The surface this binder covers is a long, largely hydrophobic stretch of helices, dotted with charged side chains, on an ESX-1 secretion-associated protein from Actinomycetes.

Target sequence: MGTVNVRPESVHEAAQGVDNAGQDWGESTATLTADMGAVGDPYGGDELGTALKEMYEIIGPTALDYFTQTGFCLVETSAAMNQAATAYTTIERDNTEQMRRVQAIMDSLGDV

The starting design is a 92-residue minibinder: SAEFELLLLVNLSIYLFAHKRLITLIAKGASDKEIEEEFEAIEDARDDVDDLIDEYRERDDVDKEEVEEKAEEWEELKEIAEEQVEKVRDAL

The predicted pose of the binder on its target:
């Protein structure tokens, strides 16, 4: 029962989901950065503050790079699929117009 | 396969986002229950990535070398992330 007739839409939805997750990650990072900046060193030097700061410093930039690369790759792939879908529609329209022109020629020849 | 890679990226994004949410909850002084629920969300997201990889290991129509390469990359990411989670948990 898979995704046969909706595969392009499924990829677009997944790419949008990744873009949304990337935006949420960026907002969360900006919020955490602002909170830390507003208080200076809100985690202090105690063991919990050191652990939170270390996790933020290790995971945050890596996650942002990963989301950015993932988001870029998915958007680029989605754009390529959309371009292919558009080209297919354009080719089919051009073929229909060519068939109309050929038919008109054939009709005019038959009258002669 | 392109389907495997896309699903893996989505599940990895969810996993990494759960870690940022953990940091946010602790920094804003969320309750012990909210923090514990986020630890559980991280574990659930980890399990979802594991399950995805296990599913594709069982498929006959995929490049098994690709699946194992991605599994190895996931194990490295998981190790780094779990080390940080343990440090935070121990400090709480």
């Amino acid at each position: 029962m898979g995704t046969v007739n909706v595969r392009p839409e499924s990829v677009h939805e997944a790419a949008q989901g990744v873009d949304n997750a990337g935006q949420d990650w960026g907002e969360s990072t900006a919020t955490l950065t602002a909170d830390m900046g507003a208080v200076g060193d809100p985690y202090g030097g105690d063991e919990l503050g050191t652990a939170l700061k270390e996790m933020y410093e290790i995971i945050g930039p890596t996650a942002l790079d990963y989301f950015t690369q993932t988001g870029f790759c998915l958007v680029e792939t989605s754009a390529a699929m959309n371009q292919a879908a558009t080209a297919y529609t354009t080719i089919e329209r051009d073929n229909t117009e060519q068939m109309r022109r050929v038919q008109a020629i054939m009709d005019s020849l038959g009258d002669v | 396969s392109a389907e495997f890679e896309l699903l893996l990226l989505v599940n990895l994004s969810i996993y990494l986002f759960a870690h940022k949410r953990l940091i946010t909850l602790i920094a804003k002084g969320a309750s012990d229950k909210e923090i514990e629920e986020e630890f559980e969300a991280i574990e659930d997201a980890r399990d979802d990535v594991d399950d995805l990889i296990d599913e594709y290991r069982e498929r006959d129509d995929v490049d098994k070398e690709e699946v194992e390469e991605k599994a190895e990359e996931w194990e490295e990411l998981k190790e780094i992330a779990e080390e940080q989670v343990e440090k935070v948990r121990d400090a709480l």

All structures and effects on binding here are computed predictions, not measurements. The binder's first helix runs along the target from Leu74 past Tyr66 and Phe67 to Leu48, while its third helix covers the target's Glu47 to Ile58. Each round makes one replacement in the parent sequence, meaning the best design so far, and only improvements are carried forward.

Round 1 makes Ile26Ala in the first helix, where isoleucine rests against the target's Leu48 and Leu52. In silico, affinity is on par with the parent sequence. Alanine keeps only Leu52, suggesting that reaching Leu48 from here adds little.

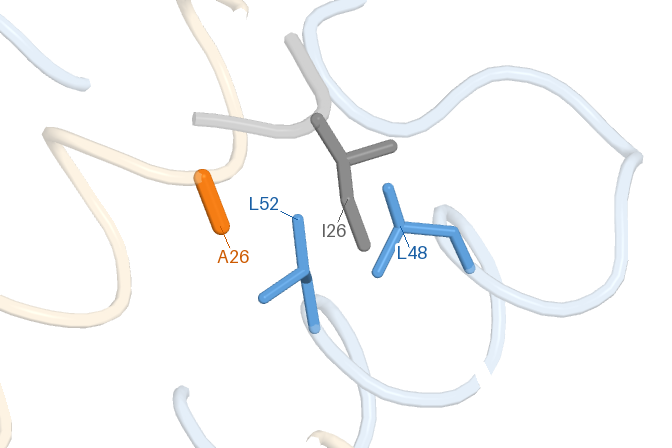
Ile26Ala beside target Leu48 and Leu52, with the old side chain gray, the new one orange and target residues blue. These views use one predicted model apiece and draw its polar contacts as dashes; the discussion ignores those that don't recur across predictions.

Round 2 makes Leu16Ala, shortening a first-helix side chain that lies against the target's Ala63 and Tyr66. Predicted target engagement is comparable to the parent's. Alanine retains Ala63, and the binder's Leu77 now meets Tyr66, which may compensate in this setting.

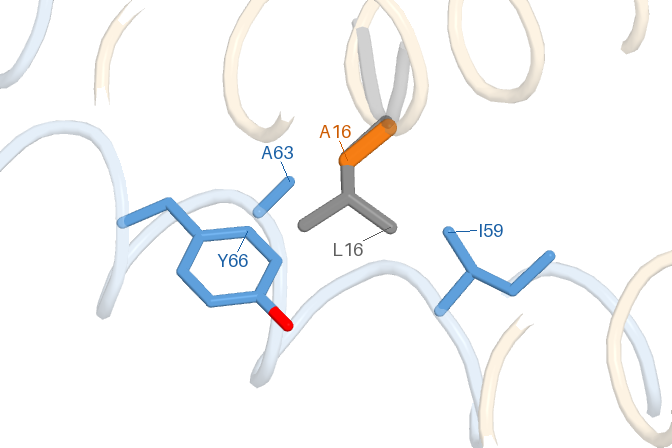
Leu16Ala near target Ile59, Ala63 and Tyr66, with the old binder overlaid on the new pose.

Round 3 makes Leu12Gln one turn away, where leucine also touches the target's Tyr66. With this replacement the binder is expected to bind better, and Gln12 joins the parent sequence. Glutamine still lies against Tyr66, and a salt bridge appears between binder Lys20 and target Asp35. The benefit may therefore be partly indirect.

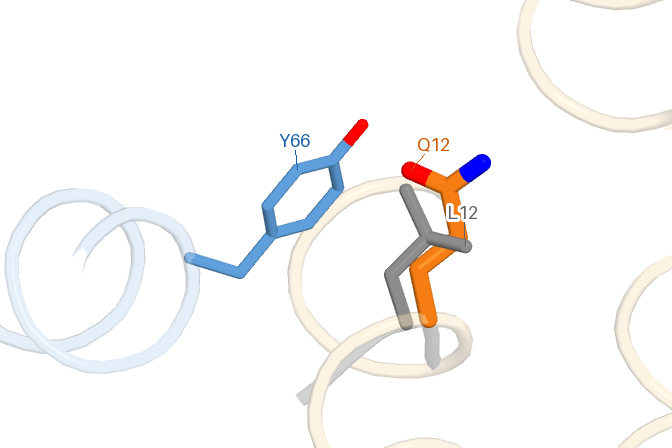
Leu12Gln beside target Tyr66, with the old binder overlaid on the new pose.

Round 4 makes Val10Gln, at a first-helix valine nestled against the target's Thr70, Val102 and Ile105. The variant is predicted to bind worse. Glutamine only grazes target Trp25, Thr70 and Leu74, and binder Leu6 leaves target Thr77. A long polar side chain probably suits this mostly greasy spot less than compact valine does.

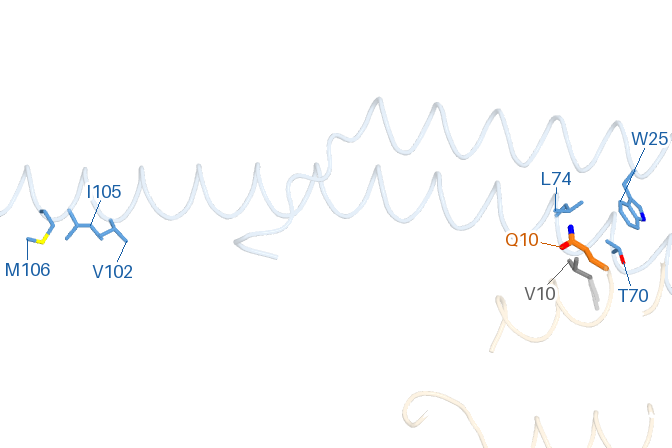
Val10Gln among target Trp25, Thr70, Leu74, Val102 and Ile105.

Round 5 makes Ala91Phe at the end of the third helix, where alanine contacts the target's Glu47 and Leu48. As modelled, binding is tighter, and Phe91 is kept. The ring preserves both contacts and adds target Ala51, plausibly burying surface that a methyl group cannot reach.

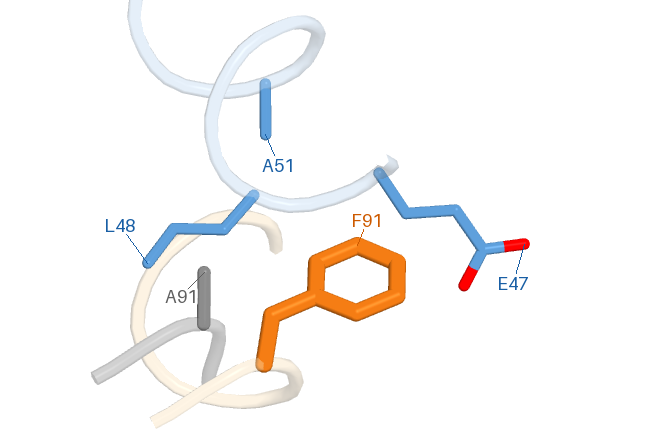
Ala91Phe beside target Glu47, Leu48 and Ala51.

Round 6 makes Phe17Tyr, adding a hydroxyl to a first-helix ring that sits against the target's Phe67. Predicted binding goes down sharply. The binder shifts, and tyrosine merely brushes target Ala21 and Trp25. The likely problem is the cost of burying a hydroxyl in a nonpolar site.

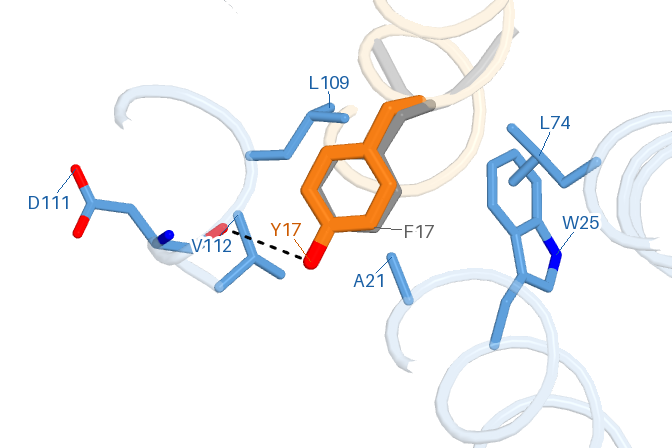
Phe17Tyr near target Ala21 and Trp25, with the old binder overlaid on the new pose.

Round 7 makes Leu6Phe early in the first helix, where leucine touches the target's Cys73, Leu74 and Thr77. Computed affinity declines steeply. The ring trades Thr77 for target Gln98 and Val102, and the binder moves, losing its Leu9 backbone hydrogen bond to target Thr70 and its Ala27 contact with target Tyr43. The extra bulk seems to displace the whole helix.

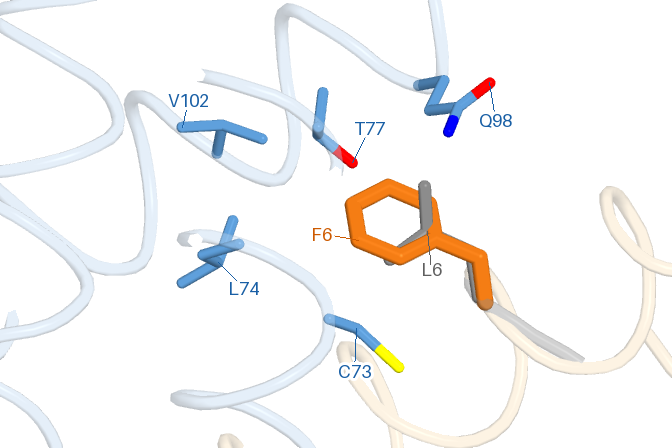
Leu6Phe among target Cys73, Leu74, Thr77, Gln98 and Val102, with the old binder overlaid on the new pose.

Round 8 makes Lys87His in the third helix. In the current parent, lysine only skims the target's Ala51 and Glu54. Predicted engagement is reduced. Histidine settles against Ala51 as the binder repositions. A short, mostly neutral ring may complement acidic Glu54 less well than a flexible positive charge.

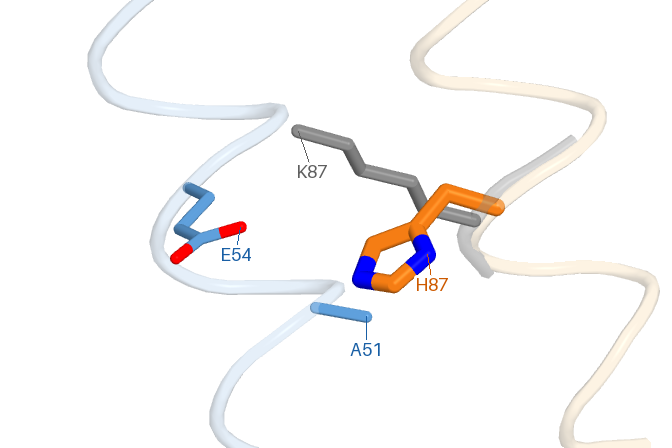
Lys87His near target Ala51 and Glu54, with the old binder overlaid on the new pose.

Round 9 makes Ala81Phe, at a third-helix alanine just within reach of the target's Ile59. With it, the binder is expected to bind far worse. Phenylalanine contacts target Ile59 and Thr62, so lost contacts do not explain the result; the rigid ring may crowd the site.

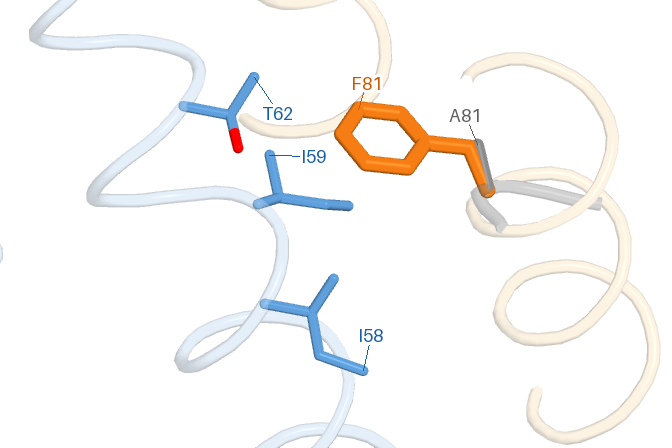
Ala81Phe beside target Ile58, Ile59 and Thr62.

Round 10 makes Thr24Tyr, at a first-helix position with no lasting hold on the target. The variant is predicted to bind far better and becomes the parent sequence. Tyrosine spans target Leu32, Asp35, Met36 and Val39, while binder Phe17 gains target Trp25, Ser28 and Thr29. Binder Leu6, Leu9 and Ser13 give up some contacts, but covering this mostly hydrophobic patch apparently outweighs that.

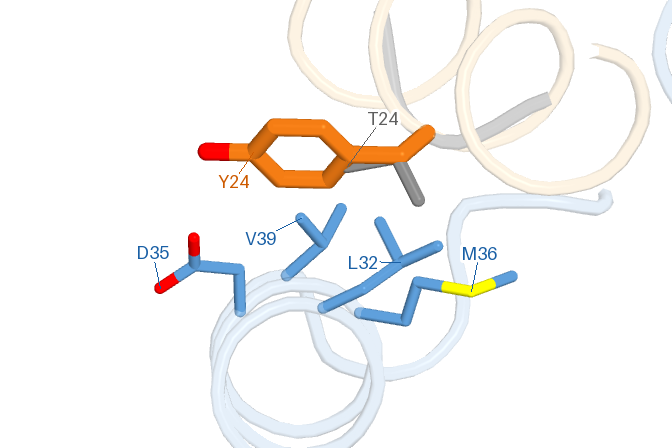
Thr24Tyr near target Leu32, Asp35, Met36 and Val39, with the old binder overlaid on the new pose.

Round 11 makes Ser13Pro midway along the first helix. Serine touches the target's Trp25 and hydrogen bonds to its Thr70 and Tyr66 backbone. As modelled, binding is much looser. Proline meets target Trp25, Tyr66 and Phe67 but cannot supply serine's hydrogen bonds, and it probably strains the helix too.

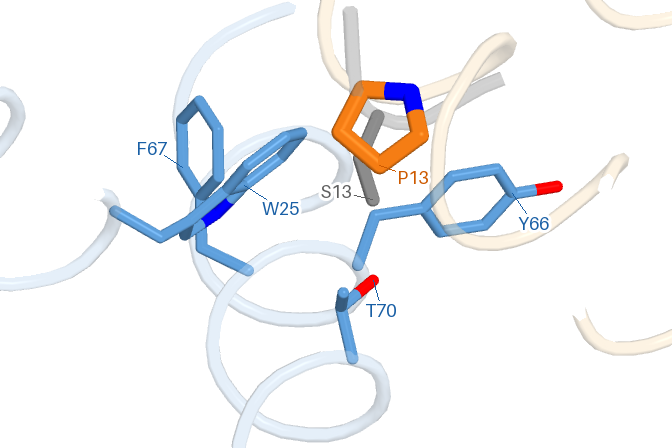
Ser13Pro among target Trp25, Tyr66, Phe67 and Thr70.

Round 12 makes Tyr24His, exchanging the ring that covers the target's Leu32, Asp35, Met36 and Val39. Predicted binding falls a long way. Histidine finds no stable partner, and binder Phe17 loses target Trp25, Ser28 and Thr29. Like threonine, it seems too small and polar to hold this patch.

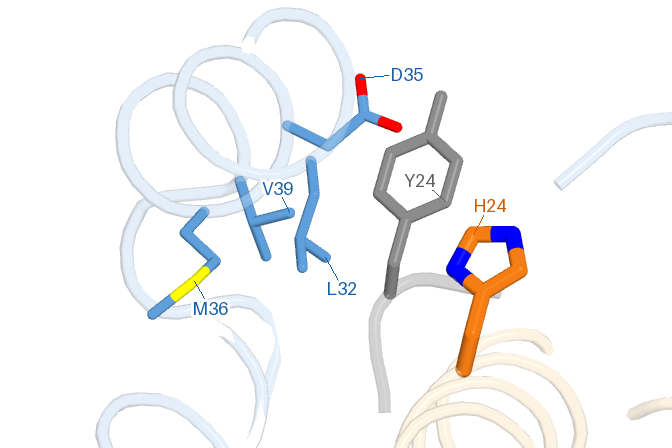
Tyr24His near target Leu32, Asp35, Met36 and Val39.

Round 13 makes Leu16Ala in the current parent, where leucine contacts the target's Thr62, Ala63 and Tyr66. In silico, affinity declines greatly. Alanine retains only Ala63, and binder Leu6 loses target Cys73. Unlike in round 2, binder Leu77 gains no contact with Tyr66, which may be why the same replacement fares differently in a different parent.

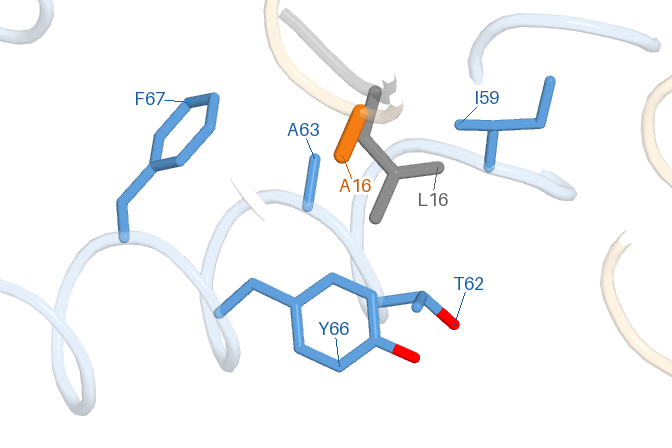
Leu16Ala beside target Thr62, Ala63 and Tyr66.

Round 14 makes Ile42Leu in the second helix, at a residue with no persistent target contact. Predicted engagement is much reduced. Leucine also stays off the target, yet the binder shifts: its Leu6 leaves target Cys73 and Thr77, and its Leu16 leaves target Thr62. Altered packing within the binder may be reaching the interface.

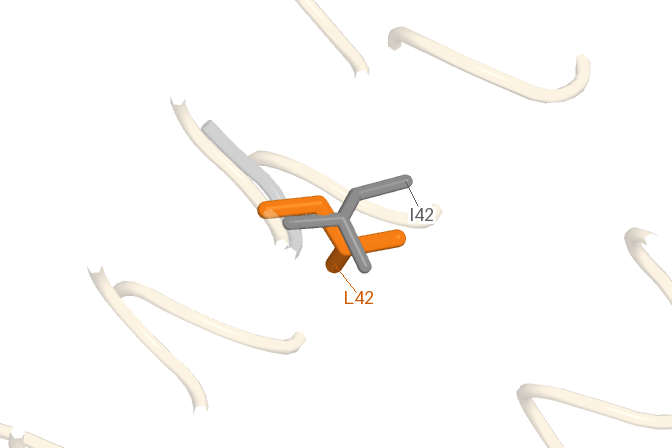
Ile42Leu, with the old binder overlaid on the new pose and no target residue close enough to draw.

Round 15 makes Glu3Ala at the start of the first helix, where glutamate forms a salt bridge with the target's Arg101. The binder is expected to bind about equally well, so the parent stands. Alanine touches target Gln98, and binder Leu6 gains target Leu74, Met99 and Val102, perhaps offsetting the lost charge pair.

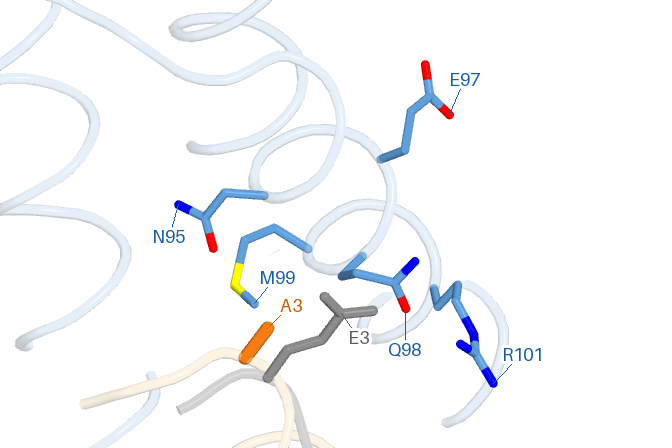
Glu3Ala near target Gln98, Met99 and Arg101.

Round 16 makes Ala81Ile, at the alanine that lightly touches the target's Ile59. The variant is predicted to bind about as well as the parent and is not kept. Isoleucine rests against Ile59, and binder Val85 picks up target Met55. The site apparently accommodates a branched chain more easily than phenylalanine's ring, without rewarding it.

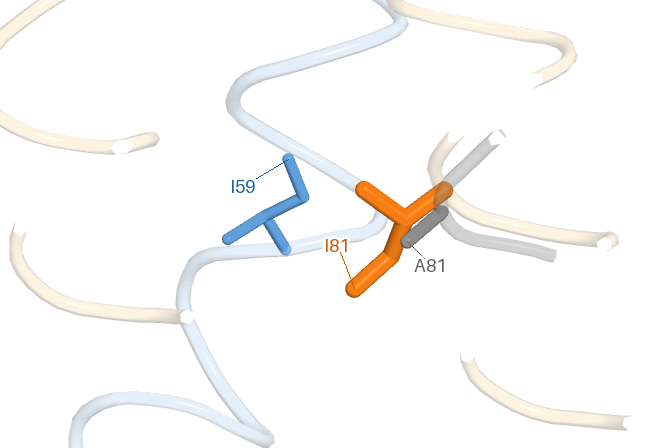
Ala81Ile beside target Ile59.

Round 17 makes Glu55Arg, reversing a second-helix charge that pairs with the target's Arg101. As modelled, binding is much like the parent's, and glutamate stays. Arginine makes no lasting target contact, suggesting that this salt bridge contributes little, as is common for pairs exposed to water.

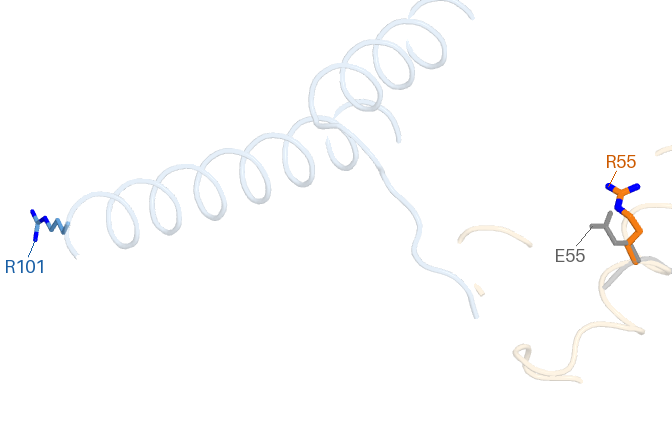
Glu55Arg near target Arg101.

The best design overall carries Leu12Gln, Thr24Tyr and Ala91Phe, and is predicted to bind far better than the start.

Its sequence is: SAEFELLLLVNQSIYLFAHKRLIYLIAKGASDKEIEEEFEAIEDARDDVDDLIDEYRERDDVDKEEVEEKAEEWEELKEIAEEQVEKVRDFL

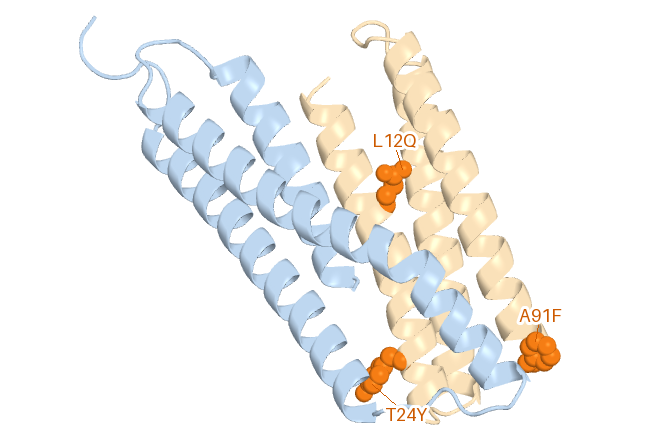
The final complex, with the target pale blue, the binder pale orange and side chains that differ from the start as orange spheres.

Against this target, the predictions favor an interface carried by the binder's first helix. They favor tyrosine at 24 for the patch around target Leu32 and Met36, phenylalanine at 17 between target Trp25 and Phe67, and, in the final setting, leucine at 16 against target Thr62, Ala63 and Tyr66. Along the same helix they prefer a hydrogen-bonding serine at 13, glutamine at 12 and aliphatic side chains at 6 and 10. On the third helix, they favor phenylalanine at 91 beside target Leu48 and lysine at 87 near target Glu54.

Binder positions 3, 26 and 55 each tolerate the replacement tried, so neither salt bridge to target Arg101 appears essential by itself. The predictions argue against added polarity at binder positions 10 and 17, phenylalanine at 6 or 81, histidine at 24 or 87, proline at 13, and even the modest change from isoleucine to leucine at 42, away from the interface.